The binder covered a largely loop-built surface of a single Cache domain-containing protein from Burkholderiales. Several lysines lay across this patch, along with a tryptophan, a leucine and a methionine that offered nonpolar contact.

Target sequence: MKHWMKLGAIVALSLASTALRAETPDEAKALLDRALAEIKASGLDKAVKDFNAGGNWKKGGLYVVAVQLDGTMLAHSANDKLPGKNMLEAKDAGGKNFVKDAISLVKTSGGGQIDMRWGNPVTKQIADATMFVRRVPGQDVYLGSVVFK

Starting binder, a 75-residue minibinder: SDEEDEENKKELEEILEDAKLYPPLVVIQMLKGARKKALKRKDTKLGKKLLKRIKKALKKFKKKDKKFNKKHRRQ

Predicted complex (target, then binder):
């Protein structure tokens, strides 16, 4: 009798989690913390390979990037055509130089956030997004996590 | 190999299908990556065809990039 009620509750929670919620800023910050921990545990080169494989480094519209402070993209968990490209002069859909802004933030403050307009990989539409950024300690690399509003 | 040419074709088609998600400069960067791969296959029939398609696409998106930059300098 009671084991049936537990099974029903698990199923209902799972359906609610998938049907009703977009990813949040707190989830983006947590992804960024997890990415920093991966670098600390496994080194930058291994972590970049893991990010580029996608997997649990993306969820819906949420994803992570790693970028050198010269603008060279090392990793993008949601787009495998961008790693290796220098993105320093890239603009978002509104014309913002979001890579230059990210580099400035991490150099002056160690991190921050940037509002931007970007392509949502799930909806396939340009949408409002926030990128949270943090410098990798001891390296000329920043991590970014992107979440769509 | 023929499989490599088909993979390169699929990559180009994905770039072009998703091009509306990105500012033109970003599309240009992805197209340059596709061109580099197709150049390794320039002596094959499909490799030559892909290079022609990529050249045409690059010309199109370079024009779009000029318009985009002009739009975002107007204040």
């Amino acid at each position: 009798m009671k084991h049936w009620m537990k099974l029903g509750a698990i199923v209902a929670l799972s359906l609610a989690s998938t049907a009703l919620r977009a990813e949040t800023p707190d989830e983006a910050k947590a992804l960024l913390d997890r990415a920093l921990a991966e670098i600390k545990a496994s080194g930058l080169d291994k972590a970049v390979k893991d990010f580029n494989a996608g997997g649990n480094w993306k969820k819906g519209g949420l994803y992570v990037v790693a970028v050198q402070l010269d603008g060279t993209m090392l990793a993008h968990s949601a787009n495998d055509k961008l790693p290796g490209k220098n993105m320093l002069e890239a603009k978002d859909a509104g014309g913002k130089n979001f890579v230059k802004d990210a580099i400035s933030l991490v150099k002056t403050s160690g991190g921050g956030q940037i509002d931007m307009r970007w392509g949502n990989p799930v909806t396939k539409q340009i949408a409002d997004a926030t990128m949270f950024v943090r410098r990798v300690p001891g390296q000329d690399v920043y991590l970014g996590s992107v979440v769509f509003k | 190999s023929d499989e490599e040419d088909e993979e390169n074709k699929k990559e180009l088609e994905e770039i072009l299908e998703d091009a509306k998600l990105y500012p033109p400069l970003v599309v240009i960067q992805m197209l340059k990556g596709a061109r580099k791969k197709a150049l390794k296959r320039k002596d094959t029939k499909l490799g030559k065809k892909l290079l022609k398609r990529i050249k045409k696409a690059l010309k199109k998106f370079k024009k779009k990039d000029k318009k985009f930059n002009k739009k975002h300098r107007r204040q």

In the starting model, helix 1 of the binder ran past the target's K81, G119 and K124, and the following loop met target W118. Helix 2 lay over target L82, K85, M87 and E89, while helix 3 reached the target loop from K91 to G95. Every structure here, and every gain, loss or tie, was computed rather than measured. Each variant was built from and compared with the reference, the best design up to that point.

## E13D and P23E

With E13D in helix 1 and P23E in the following loop, predicted affinity fell. Position 13 was out of contact either way. P23 had rested against target D92 and W118, whereas the glutamate met K91 instead. Losing a rigid ring beside the tryptophan was the likelier cost, though the swaps were not separated.

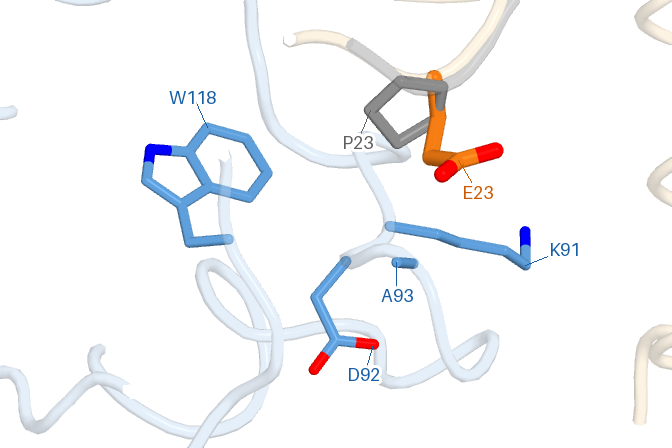
P23E near target K91, D92, A93 and W118, with the old side chain gray, the new one orange and target residues blue. Each close-up shows one of several predicted models, with close polar atoms joined by dashes; some don't hold up in repeat predictions, and the text doesn't count them.

## D18K

The helix 1 swap D18K came out far behind in the prediction. D18 had formed a salt bridge with target K124, and the variant could not be placed reliably on the target. Reversing the charge presumably turned an attraction into repulsion between lysines.

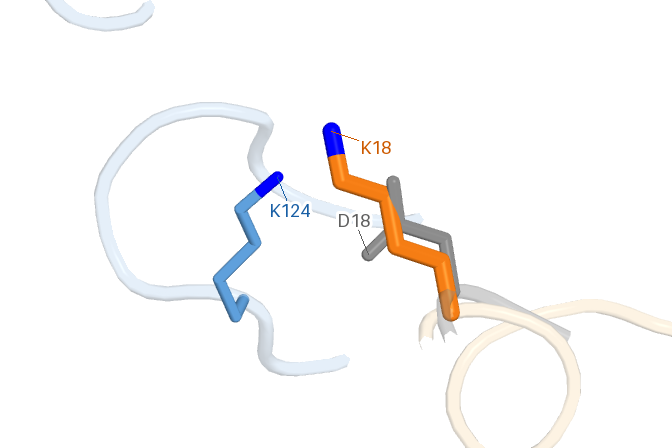
D18K beside target K124, with the variant laid onto the earlier design's pose.

## L21M

Predicted affinity rose with L21M, at the end of helix 1. Like leucine, methionine lay against target G119 and K124 and made a backbone-to-backbone hydrogen bond with G119. Elsewhere, binder V26 gained contact with target W118, and binder H72 lost its hydrogen bond to the target's G94 backbone. The flexible, unbranched side chain may have settled more comfortably, but the contacts gave no clear reason. L21M was carried forward in the new reference.

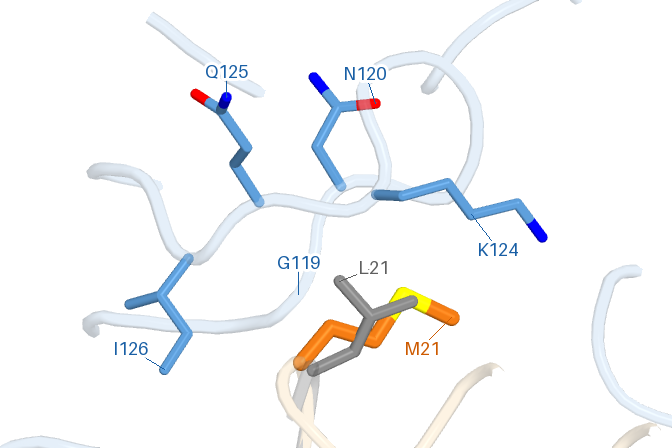
L21M among target G119, N120, K124, Q125 and I126.

## E7A

E7A, early in helix 1, left predicted affinity about level. Neither side chain kept in touch with the target, which probably explained the indifference. Binder R74 came near the like-charged target K91, at no evident net cost. The swap was not kept.

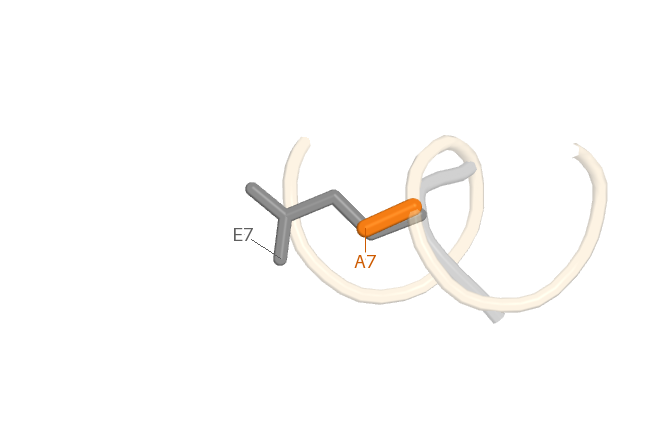
E7A, with no target residue close enough to be drawn.

## R74K

R74K in the binder's tail tied with the reference in the prediction. The positive charge was preserved, and neither residue had a lasting contact with the target. The reference stayed as it was.

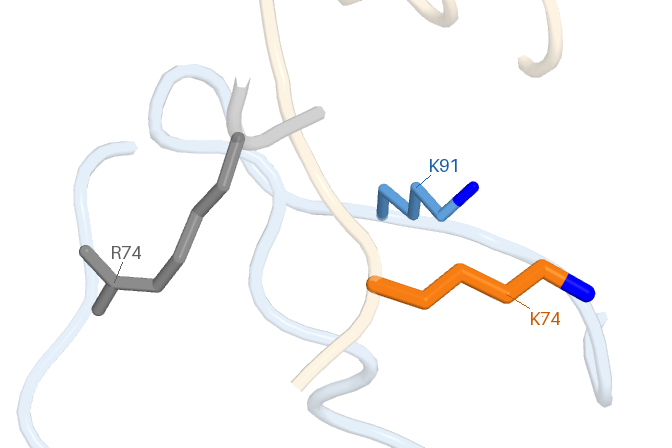
R74K near target K91, with the old binder laid onto the new pose.

## K20P and R73G

Pairing K20P in helix 1 with R73G in the tail lowered predicted affinity. Position 20 only grazed target I126 before and after. G73 brushed target K91, where the arginine had made no stable contact, and binder H72 regained its hydrogen bond to target G94. These small shifts did not explain the decline.

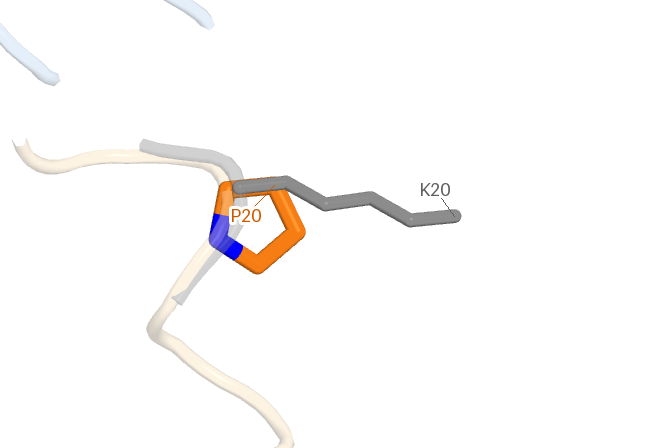
K20P, with no target residue close enough to be drawn.

## K20P

On its own, K20P also came out behind in the prediction. The glancing contact with target I126 remained, and binder H72 again bonded to target G94. R73G was therefore not needed for a loss. Proline lacks a backbone NH and restricts the chain, so it may have strained helix 1 just before M21.

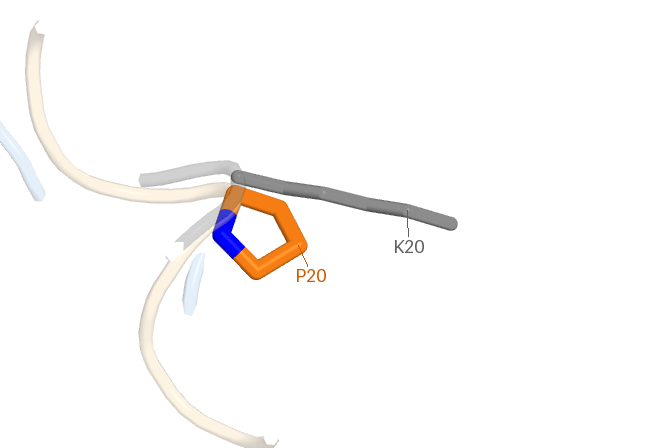
K20P as a single swap, with no target residue near enough to show.

## G33S

Predicted affinity was lower with G33S in helix 2. The glycine had barely reached target K85, while serine touched target K81 and hydrogen-bonded to its backbone. Binder N69 bonded to target K91 and binder D18 leaned against target K124, but binder E11 approached the like-charged target D80. That repulsion, or crowding by the serine, may have outweighed the added bonds.

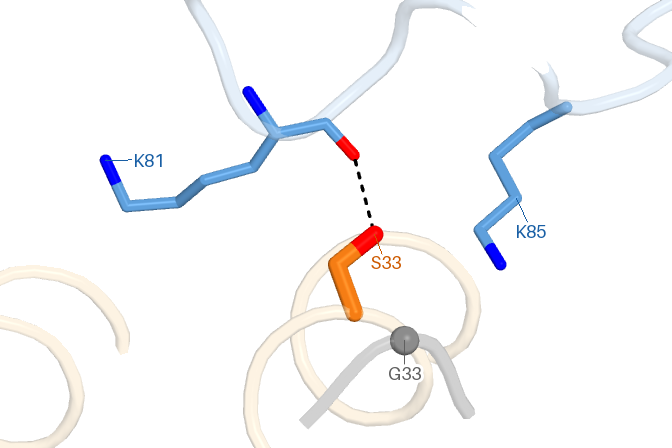
G33S beside target K81 and K85.

## Y22V and F68H

The variant with Y22V in the loop and F68H in helix 3 fell far behind in the prediction. Y22 had hydrogen-bonded to target N79 and lain against W118, and the shorter valine did neither. H68 kept phenylalanine's contacts with target K91 and A93, lost G95 and bonded to the D92 backbone. Binder E11 also left target K81, and the salt bridge from binder D18 to target K124 disappeared. Losing the tyrosine plausibly loosened this side of the interface, though either swap could have contributed.

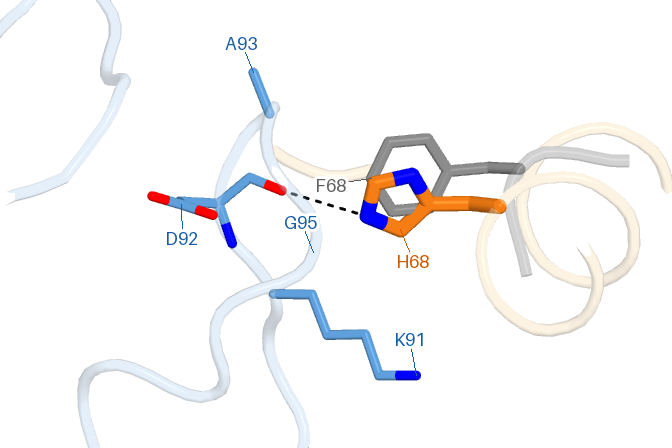
F68H beside target K91, D92, A93 and G95.

## I15E and P23R

Predicted affinity dropped sharply with I15E in helix 1 and P23R in the loop. I15 had lain along target K81, and P23 against target D92 and W118. No dependable binding arrangement emerged for the variant. Both swaps put charges where nonpolar side chains had fitted, a possible cause that could not be pinned on either one.

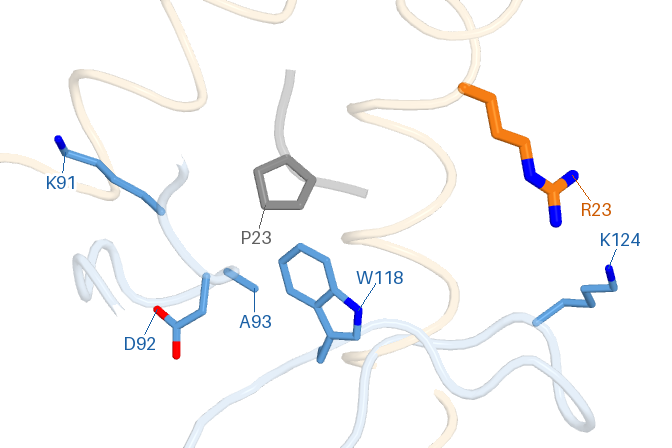
P23R near target K91, D92, A93, W118 and K124, with the variant laid onto the earlier design's pose.

## M30W and H72W

M30W in helix 2 together with H72W in helix 3 gave much lower predicted affinity. M30 had nestled against target K81 and L82, and H72 against target G94 and G95. The variant's position on the target was uncertain. One or both tryptophans may have been too bulky for these close approaches.

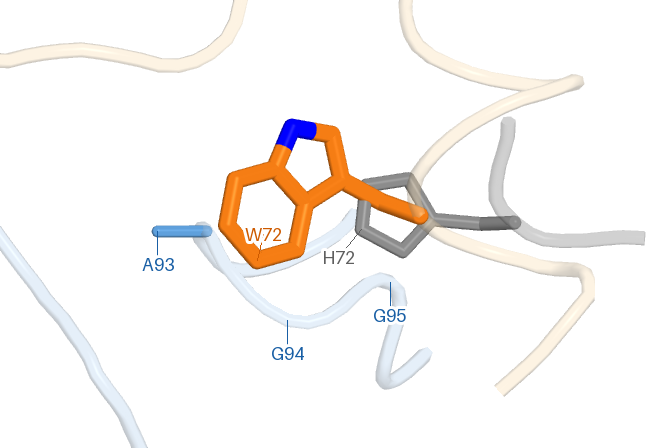
H72W near target A93, G94 and G95, with the variant laid onto the earlier design's pose.

## I15V

Predicted affinity was essentially unchanged by I15V in helix 1. Valine touched target K81 as isoleucine had, suggesting that the smaller branched side chain was enough for the lysine's hydrocarbon stem. The reference kept I15.

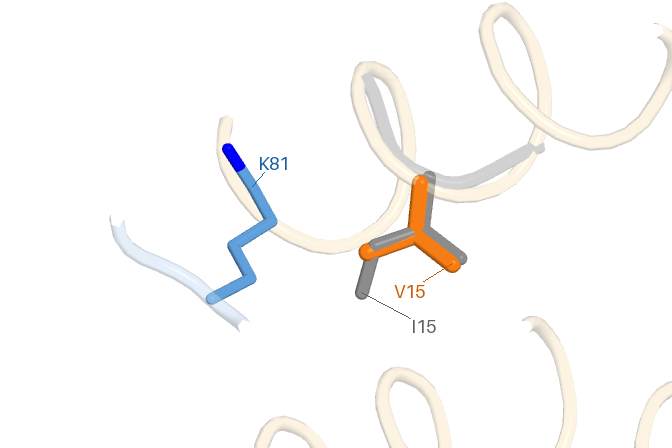
I15V beside target K81.

## Q29I and K67A

Q29I in helix 2 with K67A in helix 3 came out ahead in the prediction. Q29 had touched target K85 and hydrogen-bonded to the N86 backbone. Isoleucine gave up that bond, kept K85 and reached target M87. Binder E14 drew closer against target K81, while binder V26 left target L82. Position 67 made no lasting contact in either form. Added nonpolar contact at 29 was a plausible explanation, but neither swap was tested alone. Both joined L21M in the reference.

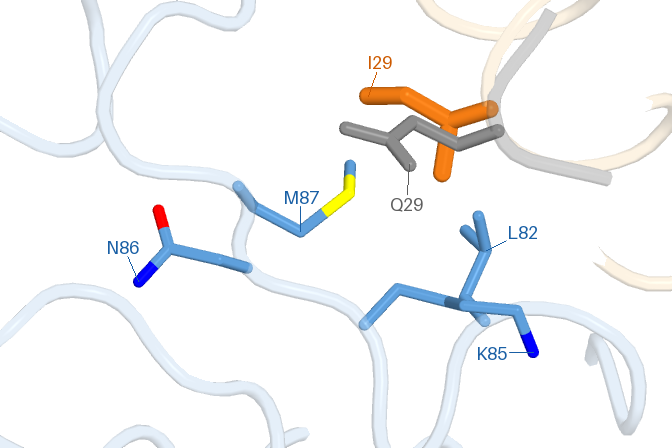
Q29I among target L82, K85, N86 and M87.

## I29L

I29L made little difference to predicted affinity. Leucine stayed against target K85 but lost M87, and binder V26 shifted from target M87 to L82. Contact with that methionine thus seemed dispensable, at least when the neighboring packing adjusted. The reference retained isoleucine.

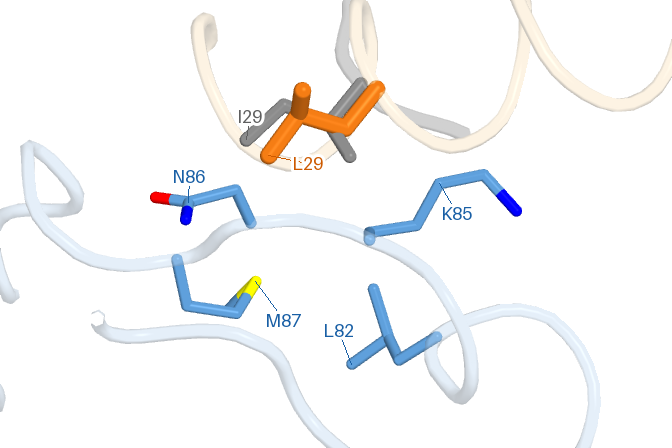
I29L among target L82, K85, N86 and M87.

## E14L and L25A

Combining E14L in helix 1 with L25A in helix 2 brought a large fall in predicted affinity. L14 still touched target K81 but could not form the glutamate's salt bridge, although it removed a like-charge approach to target D80. A25 fell short of target E89, which L25 had reached, and binder I29 lost target M87. The missing salt bridge, the thinner packing or both could have been responsible.

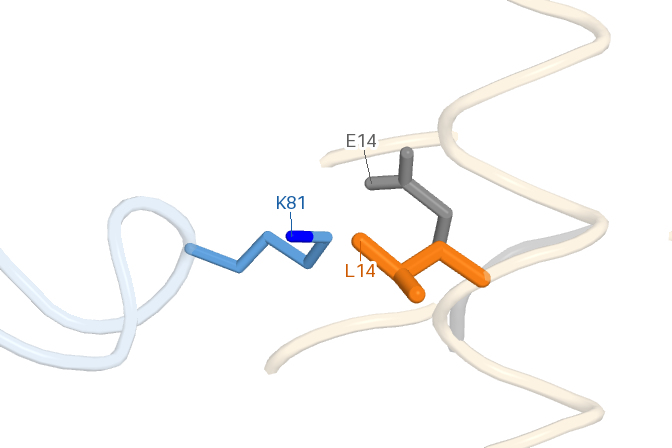
E14L beside target K81.

## F68E and H72E

The helix 3 swaps F68E and H72E put the variant behind in the prediction. F68 had covered target K91, A93 and G95, while E68 held no contact. H72 had lain against target G94 and G95, bonding to the G94 backbone in this reference's model, and E72 formed a salt bridge with target K91 instead. Binder M21 also gained target P121. An exposed ion pair apparently could not replace rings lying against the loop.

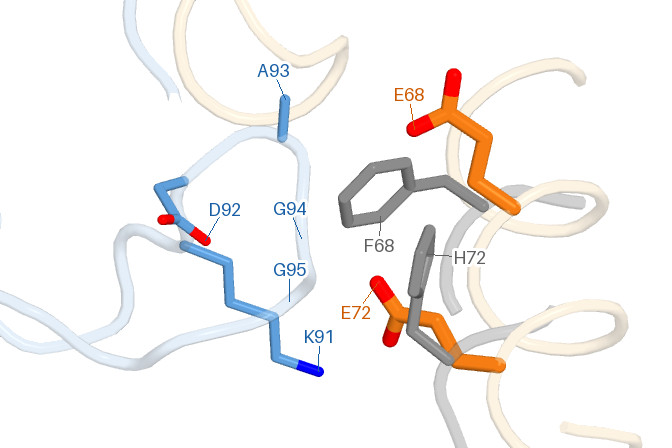
F68E and H72E near target K91, D92, A93, G94 and G95.

## The resulting design

The best design overall carried L21M, Q29I and K67A. It came out far ahead of the start in the prediction, with a confidently modelled interface.

Final sequence: SDEEDEENKKELEEILEDAKMYPPLVVIIMLKGARKKALKRKDTKLGKKLLKRIKKALKKFKKKDKAFNKKHRRQ

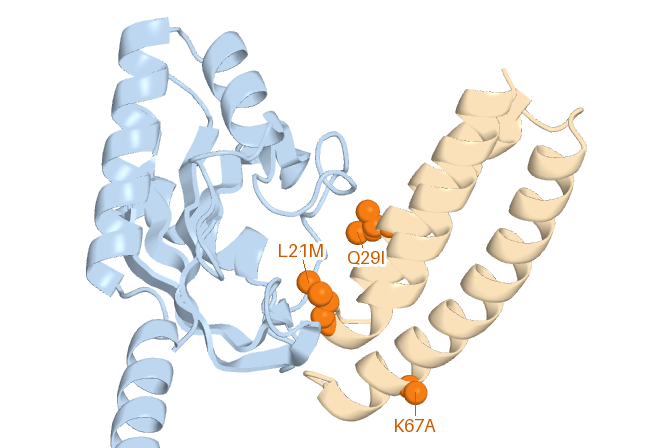
The whole final complex, with the target pale blue, the binder pale orange and the side chains that differ from the start as orange spheres.

The predictions favored a binder with acidic side chains facing the target's lysines and nonpolar ones fitted between them. The clearest single-swap evidence supported aspartate over lysine at binder position 18, opposite target K124, and methionine over leucine at 21, against target G119 and K124. Isoleucine and valine served equally at 15, beside target K81, as did isoleucine and leucine at 29, beside target K85.

Paired swaps gave less certain support for keeping binder E14 at target K81, Y22 and P23 at target W118, L25 at target E89, M30 at target K81 and L82, and the rings of F68 and H72 along the target's K91 to G95 loop. The predictions disfavored proline at binder position 20 and serine in place of G33, as well as combinations that put charges at 15, 23, 68 or 72, or tryptophans at 30 and 72. New hydrogen bonds or salt bridges did not guarantee higher predicted affinity, and the swaps tried away from the interface at 7 and 74 offered no advantage.